# Shaping a helical minibinder against the NYN domain of ZC3H12B

The starting design was a 64-residue minibinder that laid two helices across the RNase NYN domain of human probable ribonuclease ZC3H12B.

Target sequence: LRPVVIDGSNVAMSHGNKEEFSCRGIQLAVDWFLDKGHKDITVFVPAWRKEQSRPDAPITDQDILRKLEKEKILVFTPSRRVQGRRVVCYDDRFIVKLAFDSDGIIVSNDNYRDLQVEKPEWKKFIEERLLMYSFVNDKFMPPDDPLGRHGPSLEN

Starting binder: GAMTLDELFREVQELADEMMEAHAETGLNAAEFLAELERRQEPIFERFDREQREEAERQAAANQ

Binder helix 1 ran from the target strands around Val82 and Val87 to the target helix spanning Arg93 to Asp101. Helix 2 ran back over target Phe44, Val75 and Phe94 toward target Arg80. All structures and outcomes here were computed, so any effect on binding is a prediction rather than a measurement.

Every substitution was made in the binder, on the running best, and only superior variants were carried forward.

## Helix 1 and the facing positions of helix 2

Trial 1 was Leu5Tyr/His23Arg. Leu5 had rested against target Val82, Gln83 and Arg85, and His23 had hydrogen-bonded to target Asp101. The score was about level, so the start remained the running best. Tyr5 reached target Val87 and the Arg86 backbone, while Arg23 formed a salt bridge with Asp101, apparently an even trade.

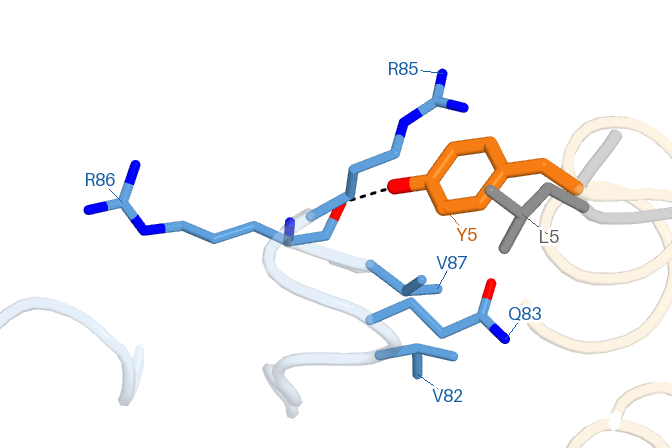
Leu5Tyr, with the old side chain gray, the new one orange, and target residues including Val82, Arg85 and Val87 blue. These views use one predicted model apiece and draw its polar contacts as dashes; a bond that most other predictions lack is treated as absent in the text.

In trial 2, Phe9Ile/Met20Trp replaced a ring lying on target Tyr90 and a methionine nestled among target Arg93, Phe94 and Lys97. The variant was far inferior by the score. Trp20 additionally reached target Trp122, but Ile9 made little contact and binder Val12 left target Val87. The bulky indole may have displaced the helix.

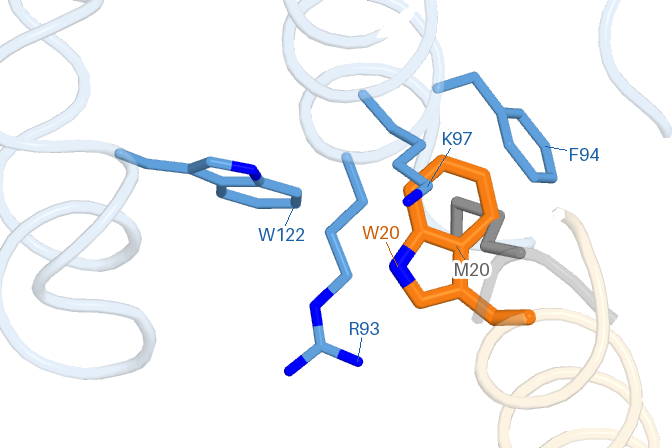
Met20Trp among target Arg93, Phe94, Lys97 and Trp122.

Trial 3 combined Ala24Arg/Ala31Met/Phe33Val. The old residues had, respectively, touched target Asp101, grazed Val75 and leaned on Phe94. The result scored far below the running best. Arg24 paired with target Glu121 but approached the like-charged Lys119, and Met31 met target Phe44 and Val75. Repulsion, or thinner coverage of target Phe94 by valine, could have contributed.

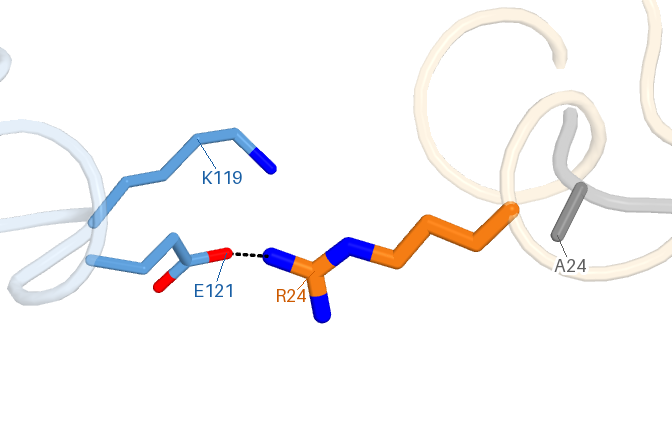
Ala24Arg near target Lys119 and Glu121, with the old binder overlaid on the new pose.

Met20Tyr/His23Gln/Phe45Asp, trial 4, changed two residues facing the target helix and the ring covering target Arg80, Val82 and Val87. It proved far inferior. The binder could not be placed reliably, leaving no contacts to explain the loss.

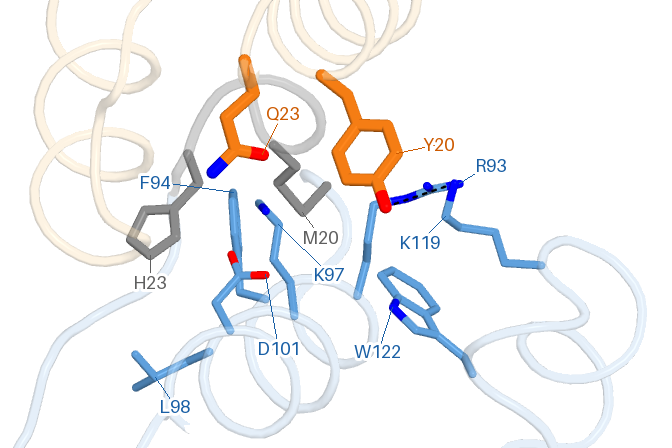
Met20Tyr and His23Gln, shown with target Phe94, Lys97 and Asp101.

Trial 5, Asp17Glu/Ala31Leu, lengthened the acid paired with target Arg93 and enlarged the alanine beside target Val75. By the score, it was inferior. The salt bridge survived and Leu31 met Val75, but binder Gln13 and Met20 lost their hydrogen bonds to target Tyr90 and Lys97, suggesting that helix 1 had shifted.

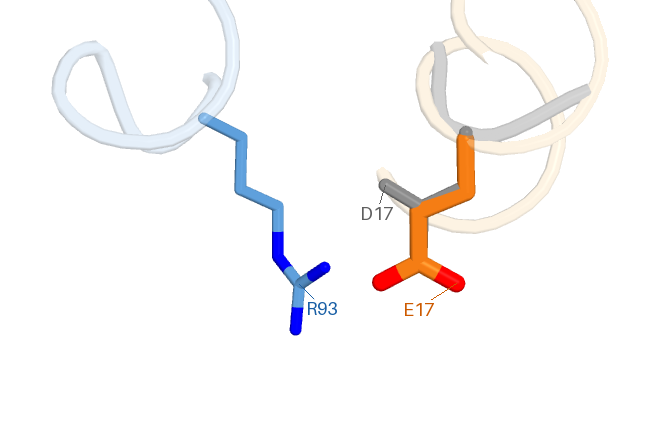
Asp17Glu beside target Arg93.

The same two residues became Asp17Tyr/Ala31Met in trial 6, which also came out inferior. Tyr17 lay against target Arg93 without a salt bridge, and Met31 reached target Lys72 and Val75. The same hydrogen bonds disappeared, so bulk at position 31 was a plausible shared cause, though never tested alone.

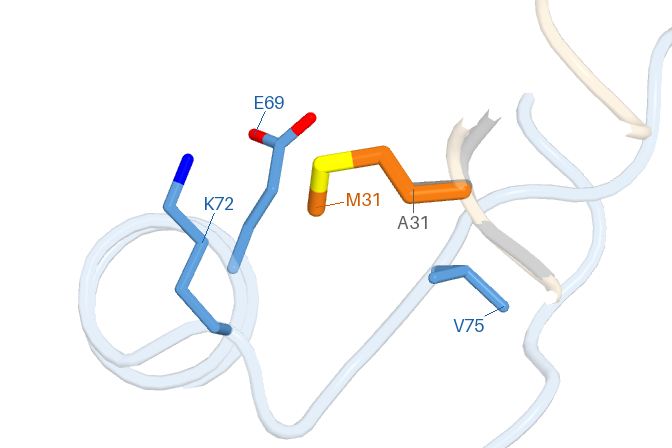
Ala31Met near target Glu69, Lys72 and Val75.

Trial 7 made Leu5Ser/Ala24Asn, altering the leucine on target Val82, Gln83 and Arg85 and the alanine on target Asp101. The score put it far behind. Ser5 and Asn24 hydrogen-bonded to target Arg85 and Asp101 respectively, but such polar contacts compete with water and probably could not repay the lost leucine packing.

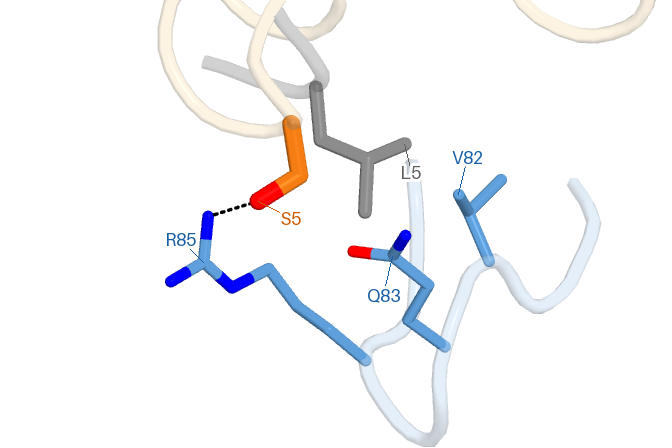
Leu5Ser beside target Val82, Gln83 and Arg85.

## Around the target strands from Arg80 to Val88

Trial 8 was Gln41Leu/Phe45Tyr. Gln41 had only brushed target Pro78 and Cys89, while Phe45 covered target Arg80, Val82 and Val87. The pair was superior by the score and became the running best. Tyr45 kept the ring's partners, and binder Leu41 and Glu38 settled against target Pro78. Closer packing may have helped, although neither substitution was isolated.

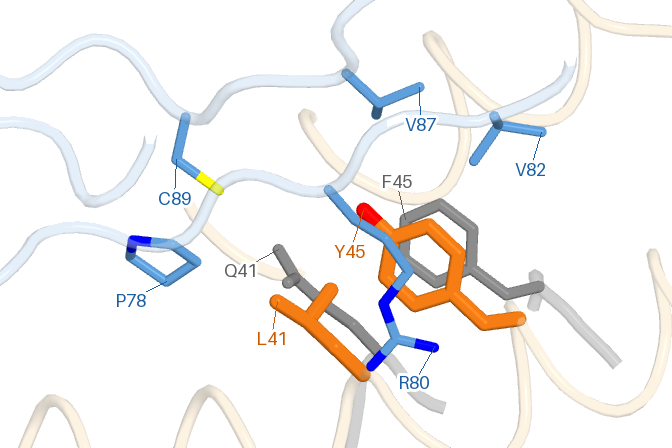
Phe45Tyr and Gln41Leu with target Pro78, Arg80, Val82 and Val87.

In trial 9, Asp17Gln/Leu41Tyr replaced an aspartate now only skimming target Arg93 and the leucine on target Pro78. This variant was far inferior. Gln17 made little contact, while Tyr41 extended to target Cys89 and binder Glu38 lost Pro78. The ring may have been too large for that space.

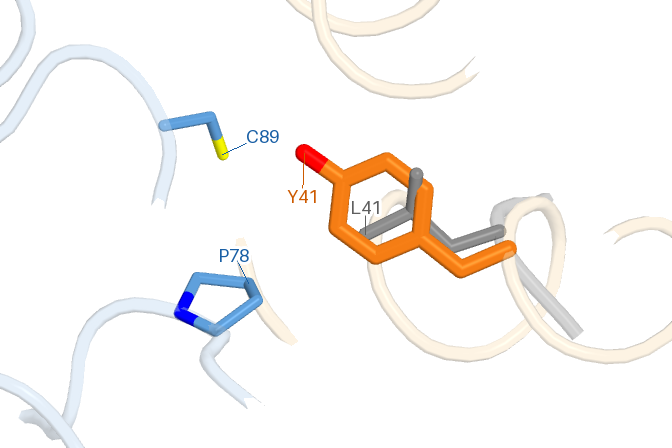
Leu41Tyr with target Pro78 and Cys89.

Trial 10 introduced Phe9Gln/Asp17Asn/Glu21Asp. In the running best, Phe9 lay on target Arg86 and Val87, Asp17 skimmed target Arg93, and Glu21 paired with target Lys119. The trio scored as superior and was carried forward. Gln9 hydrogen-bonded to the target Val88 backbone, Asn17 bonded to Arg93, and Asp21 kept the salt bridge. Binder Asp6 also paired with target Arg85. An amide suits an exposed strand backbone, which may explain part of the gain.

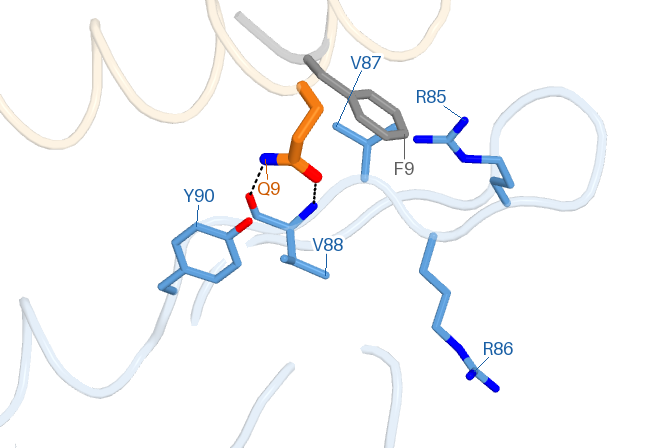
Phe9Gln alongside target Arg86, Val87 and Val88.

Gln9Met/His23Asp, trial 11, exchanged the residues hydrogen-bonded to target Val88 and Asp101. It was inferior to the running best. Met9 touched target Val87 without the backbone bond, and Asp23 found no lasting partner, perhaps because the target's aspartate repelled it.

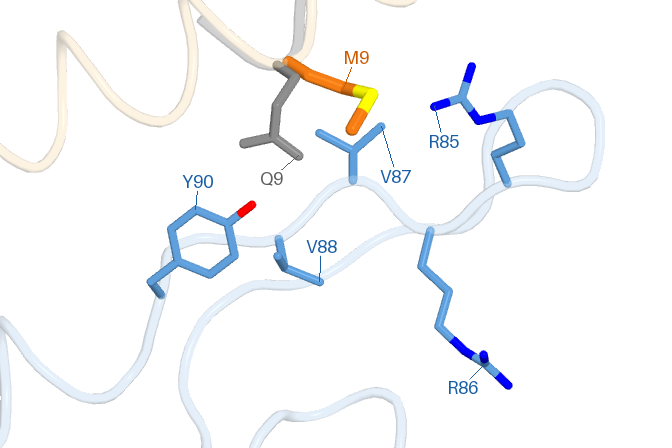
Gln9Met alongside target Arg86, Val87 and Val88.

Trial 12, Tyr45Gln/Gln52Ser, replaced the ring over target Arg80, Val82 and Val87 and the glutamine bonded to target Gln83. The score rated it inferior. Both new side chains scarcely reached the target, and binder Glu38 took over from Glu42 in pairing with Arg80. Losing the broad aromatic surface was a likely cost.

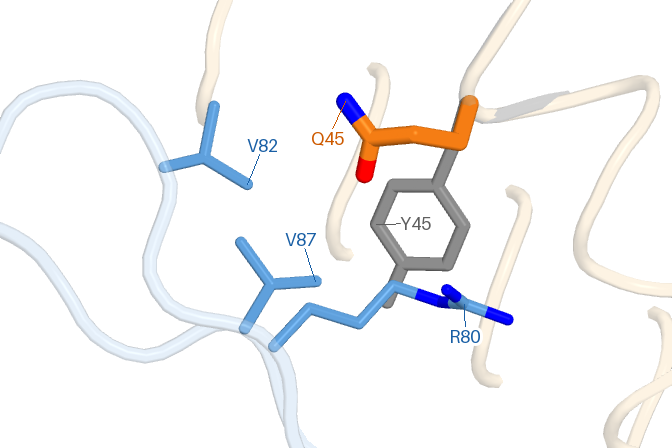
Tyr45Gln over target Arg80, Val82 and Val87.

For trial 13, Gln9Phe/Val12Lys changed two residues touching target Val87, the first also bonded to the Val88 backbone. The outcome was far inferior. Lys12 took over that bond, but binder Gln13 lost its bond to target Tyr90, and binder Asp6 its salt bridge. A long, charged residue probably fitted poorly in the valine's place.

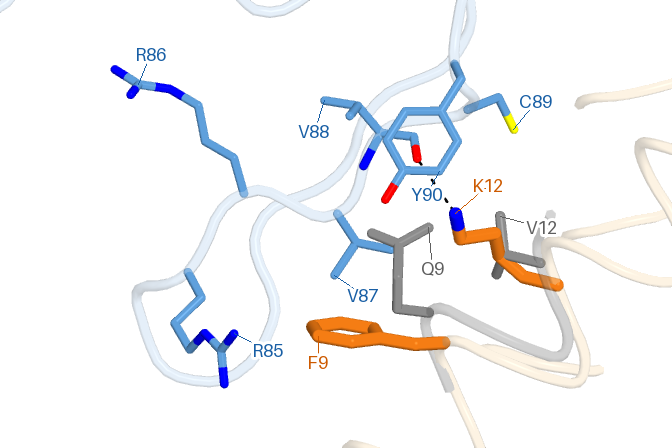
Gln9Phe and Val12Lys along target Arg85 through Tyr90.

Trial 14 tested Leu5Asp/Gln52Thr, where leucine had lain on target Val82 and Arg85 and glutamine had bonded to target Gln83. It ranked as inferior. Asp5 paired with Arg85, but binder Asp6 lost that pairing, and Thr52 merely touched Gln83. The design seemingly gave up packing just to relocate a salt bridge.

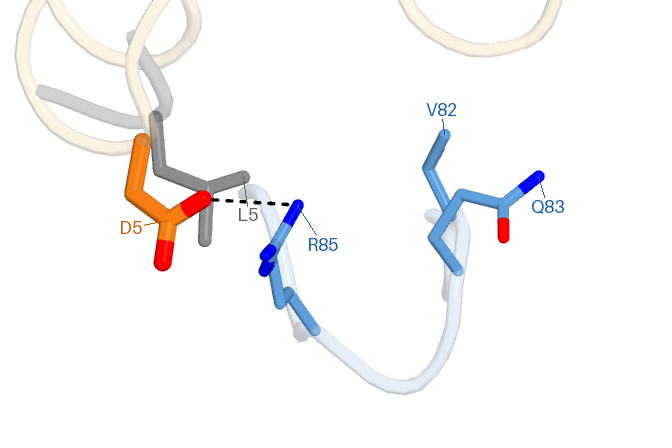
Leu5Asp beside target Val82, Gln83 and Arg85.

## The hydrophobic surfaces around target Phe94 and Val87

In trial 15, Leu34Met/Arg58Glu changed the leucine on target Phe44, Val75 and Phe94 and an arginine with no stable target contact. The score was essentially unchanged, and neither was kept. Met34 added target Thr77 and Pro78, suggesting room for a flexible chain but little reward for it.

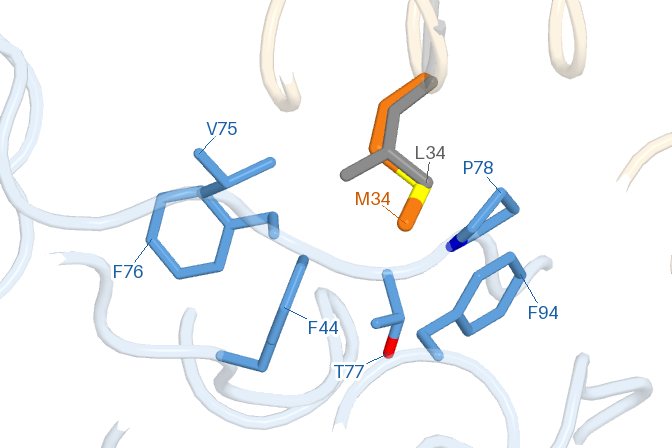
Leu34Met among target Phe44, Val75, Thr77, Pro78 and Phe94.

Trial 16, Val12Ile/Tyr45Arg, altered two residues that covered target Val87. It was inferior by the score. Ile12 made only glancing contact, and Arg45 lay against target Arg80, probably substituting charge repulsion for aromatic packing.

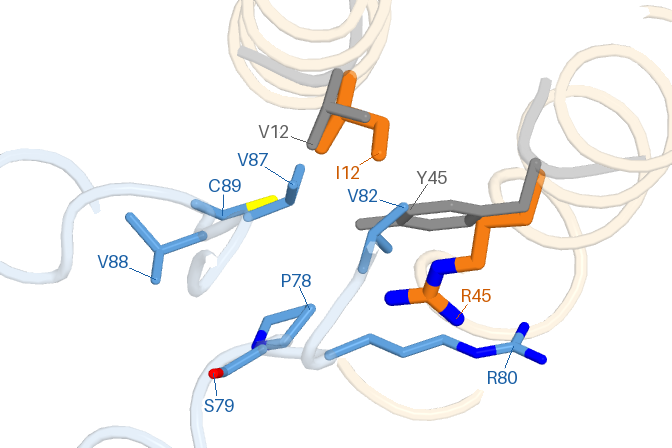
Tyr45Arg and Val12Ile with target Arg80, Val82, Val87 and Cys89.

Met20Gln/Ala31Gly/Phe33Tyr made up trial 17. Met20 and Phe33 had shared target Phe94, and Ala31 had grazed target Val75. An inferior score followed. Gln20 and Tyr33 kept their packing partners, but binder His23 lost its bond to target Asp101. Added polarity near Phe94, or a helix loosened by glycine, might have been responsible.

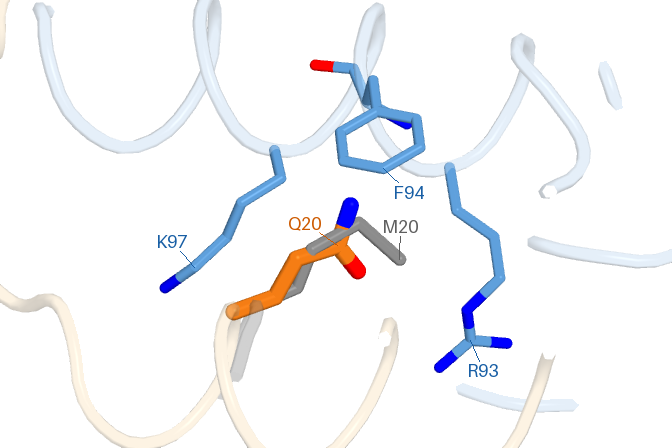
Met20Gln against target Arg93, Phe94 and Lys97.

Trial 18, Val12Trp/Leu34Phe, enlarged the valine on target Val87 and the leucine on target Phe44, Val75 and Phe94. It was inferior by a wide margin. Both rings reached further, including to target Pro78, yet binder Leu8, Gln13 and Ala16 lost interactions with target Val87, Tyr90 and Cys89. The bulk probably pushed helix 1 out of position.

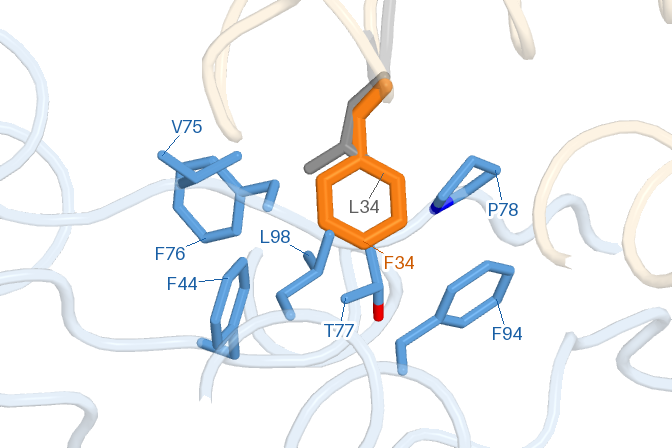
Leu34Phe among target Phe44, Val75, Phe94 and Leu98.

Trial 19 was His23Trp/Leu41Gln, replacing the histidine bonded to target Asp101 and the leucine on target Pro78. Superior by the score, it became the running best. Trp23 lay against target Lys97 and Leu98, while Gln41 only brushed target Pro78 and Cys89. An indole plausibly suits those aliphatic side chains, though its effect was not separated from the change at position 41.

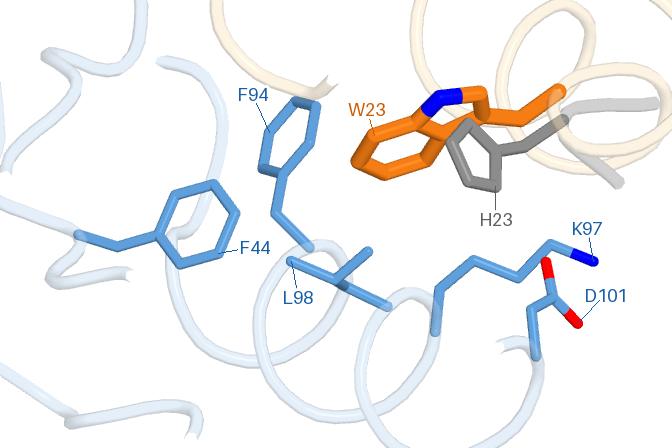
His23Trp with target Phe94, Lys97, Leu98 and Asp101.

## The whole interface

The trial 19 design was the overall best, far superior to the start by the score and with a confidently predicted interface. It carried Phe9Gln/Asp17Asn/Glu21Asp/His23Trp/Phe45Tyr, position 41 having returned to glutamine.

Final binder: GAMTLDELQREVQELANEMMDAWAETGLNAAEFLAELERRQEPIYERFDREQREEAERQAAANQ

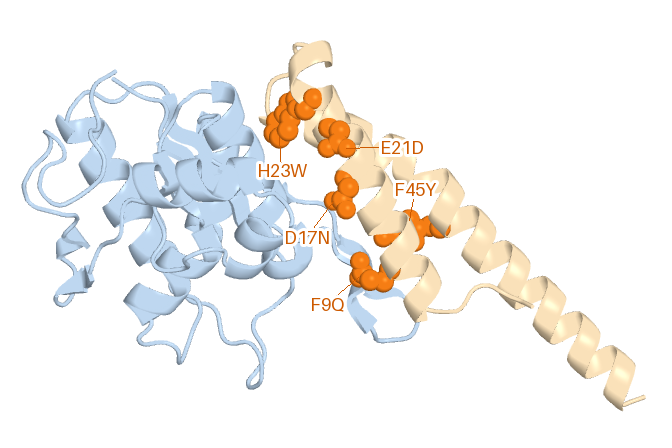
The final complex, with the target pale blue, the binder pale orange and side chains that differ from the start as orange spheres.

The predictions favored hydrophobic coverage of two target surfaces. Binder Leu5, Leu8, a compact Val12, an aromatic at 45 and Phe48 covered the patch formed by target Val82 and Val87. Binder Met20, Phe33, Leu37 and leucine or methionine at 34 surrounded target Phe94, with Trp23 extending onto target Lys97 and Leu98.

They also favored polar residues with specific partners: binder Gln9 and Gln13 for the target backbone at Val88 and Tyr90, a small amide at 17 beside target Arg93, and acids at 6 and 42 for target Arg85 and Arg80.

Because substitutions came in groups, the cautions are tentative. The predictions disfavored variants with small polar residues at 5, larger residues at 12, aromatics at 20, 34 or 41, replacements for Ala31, no ring at 45, or like charges facing each other. Extra contacts generally did not pay when helix 1 lost its existing ones.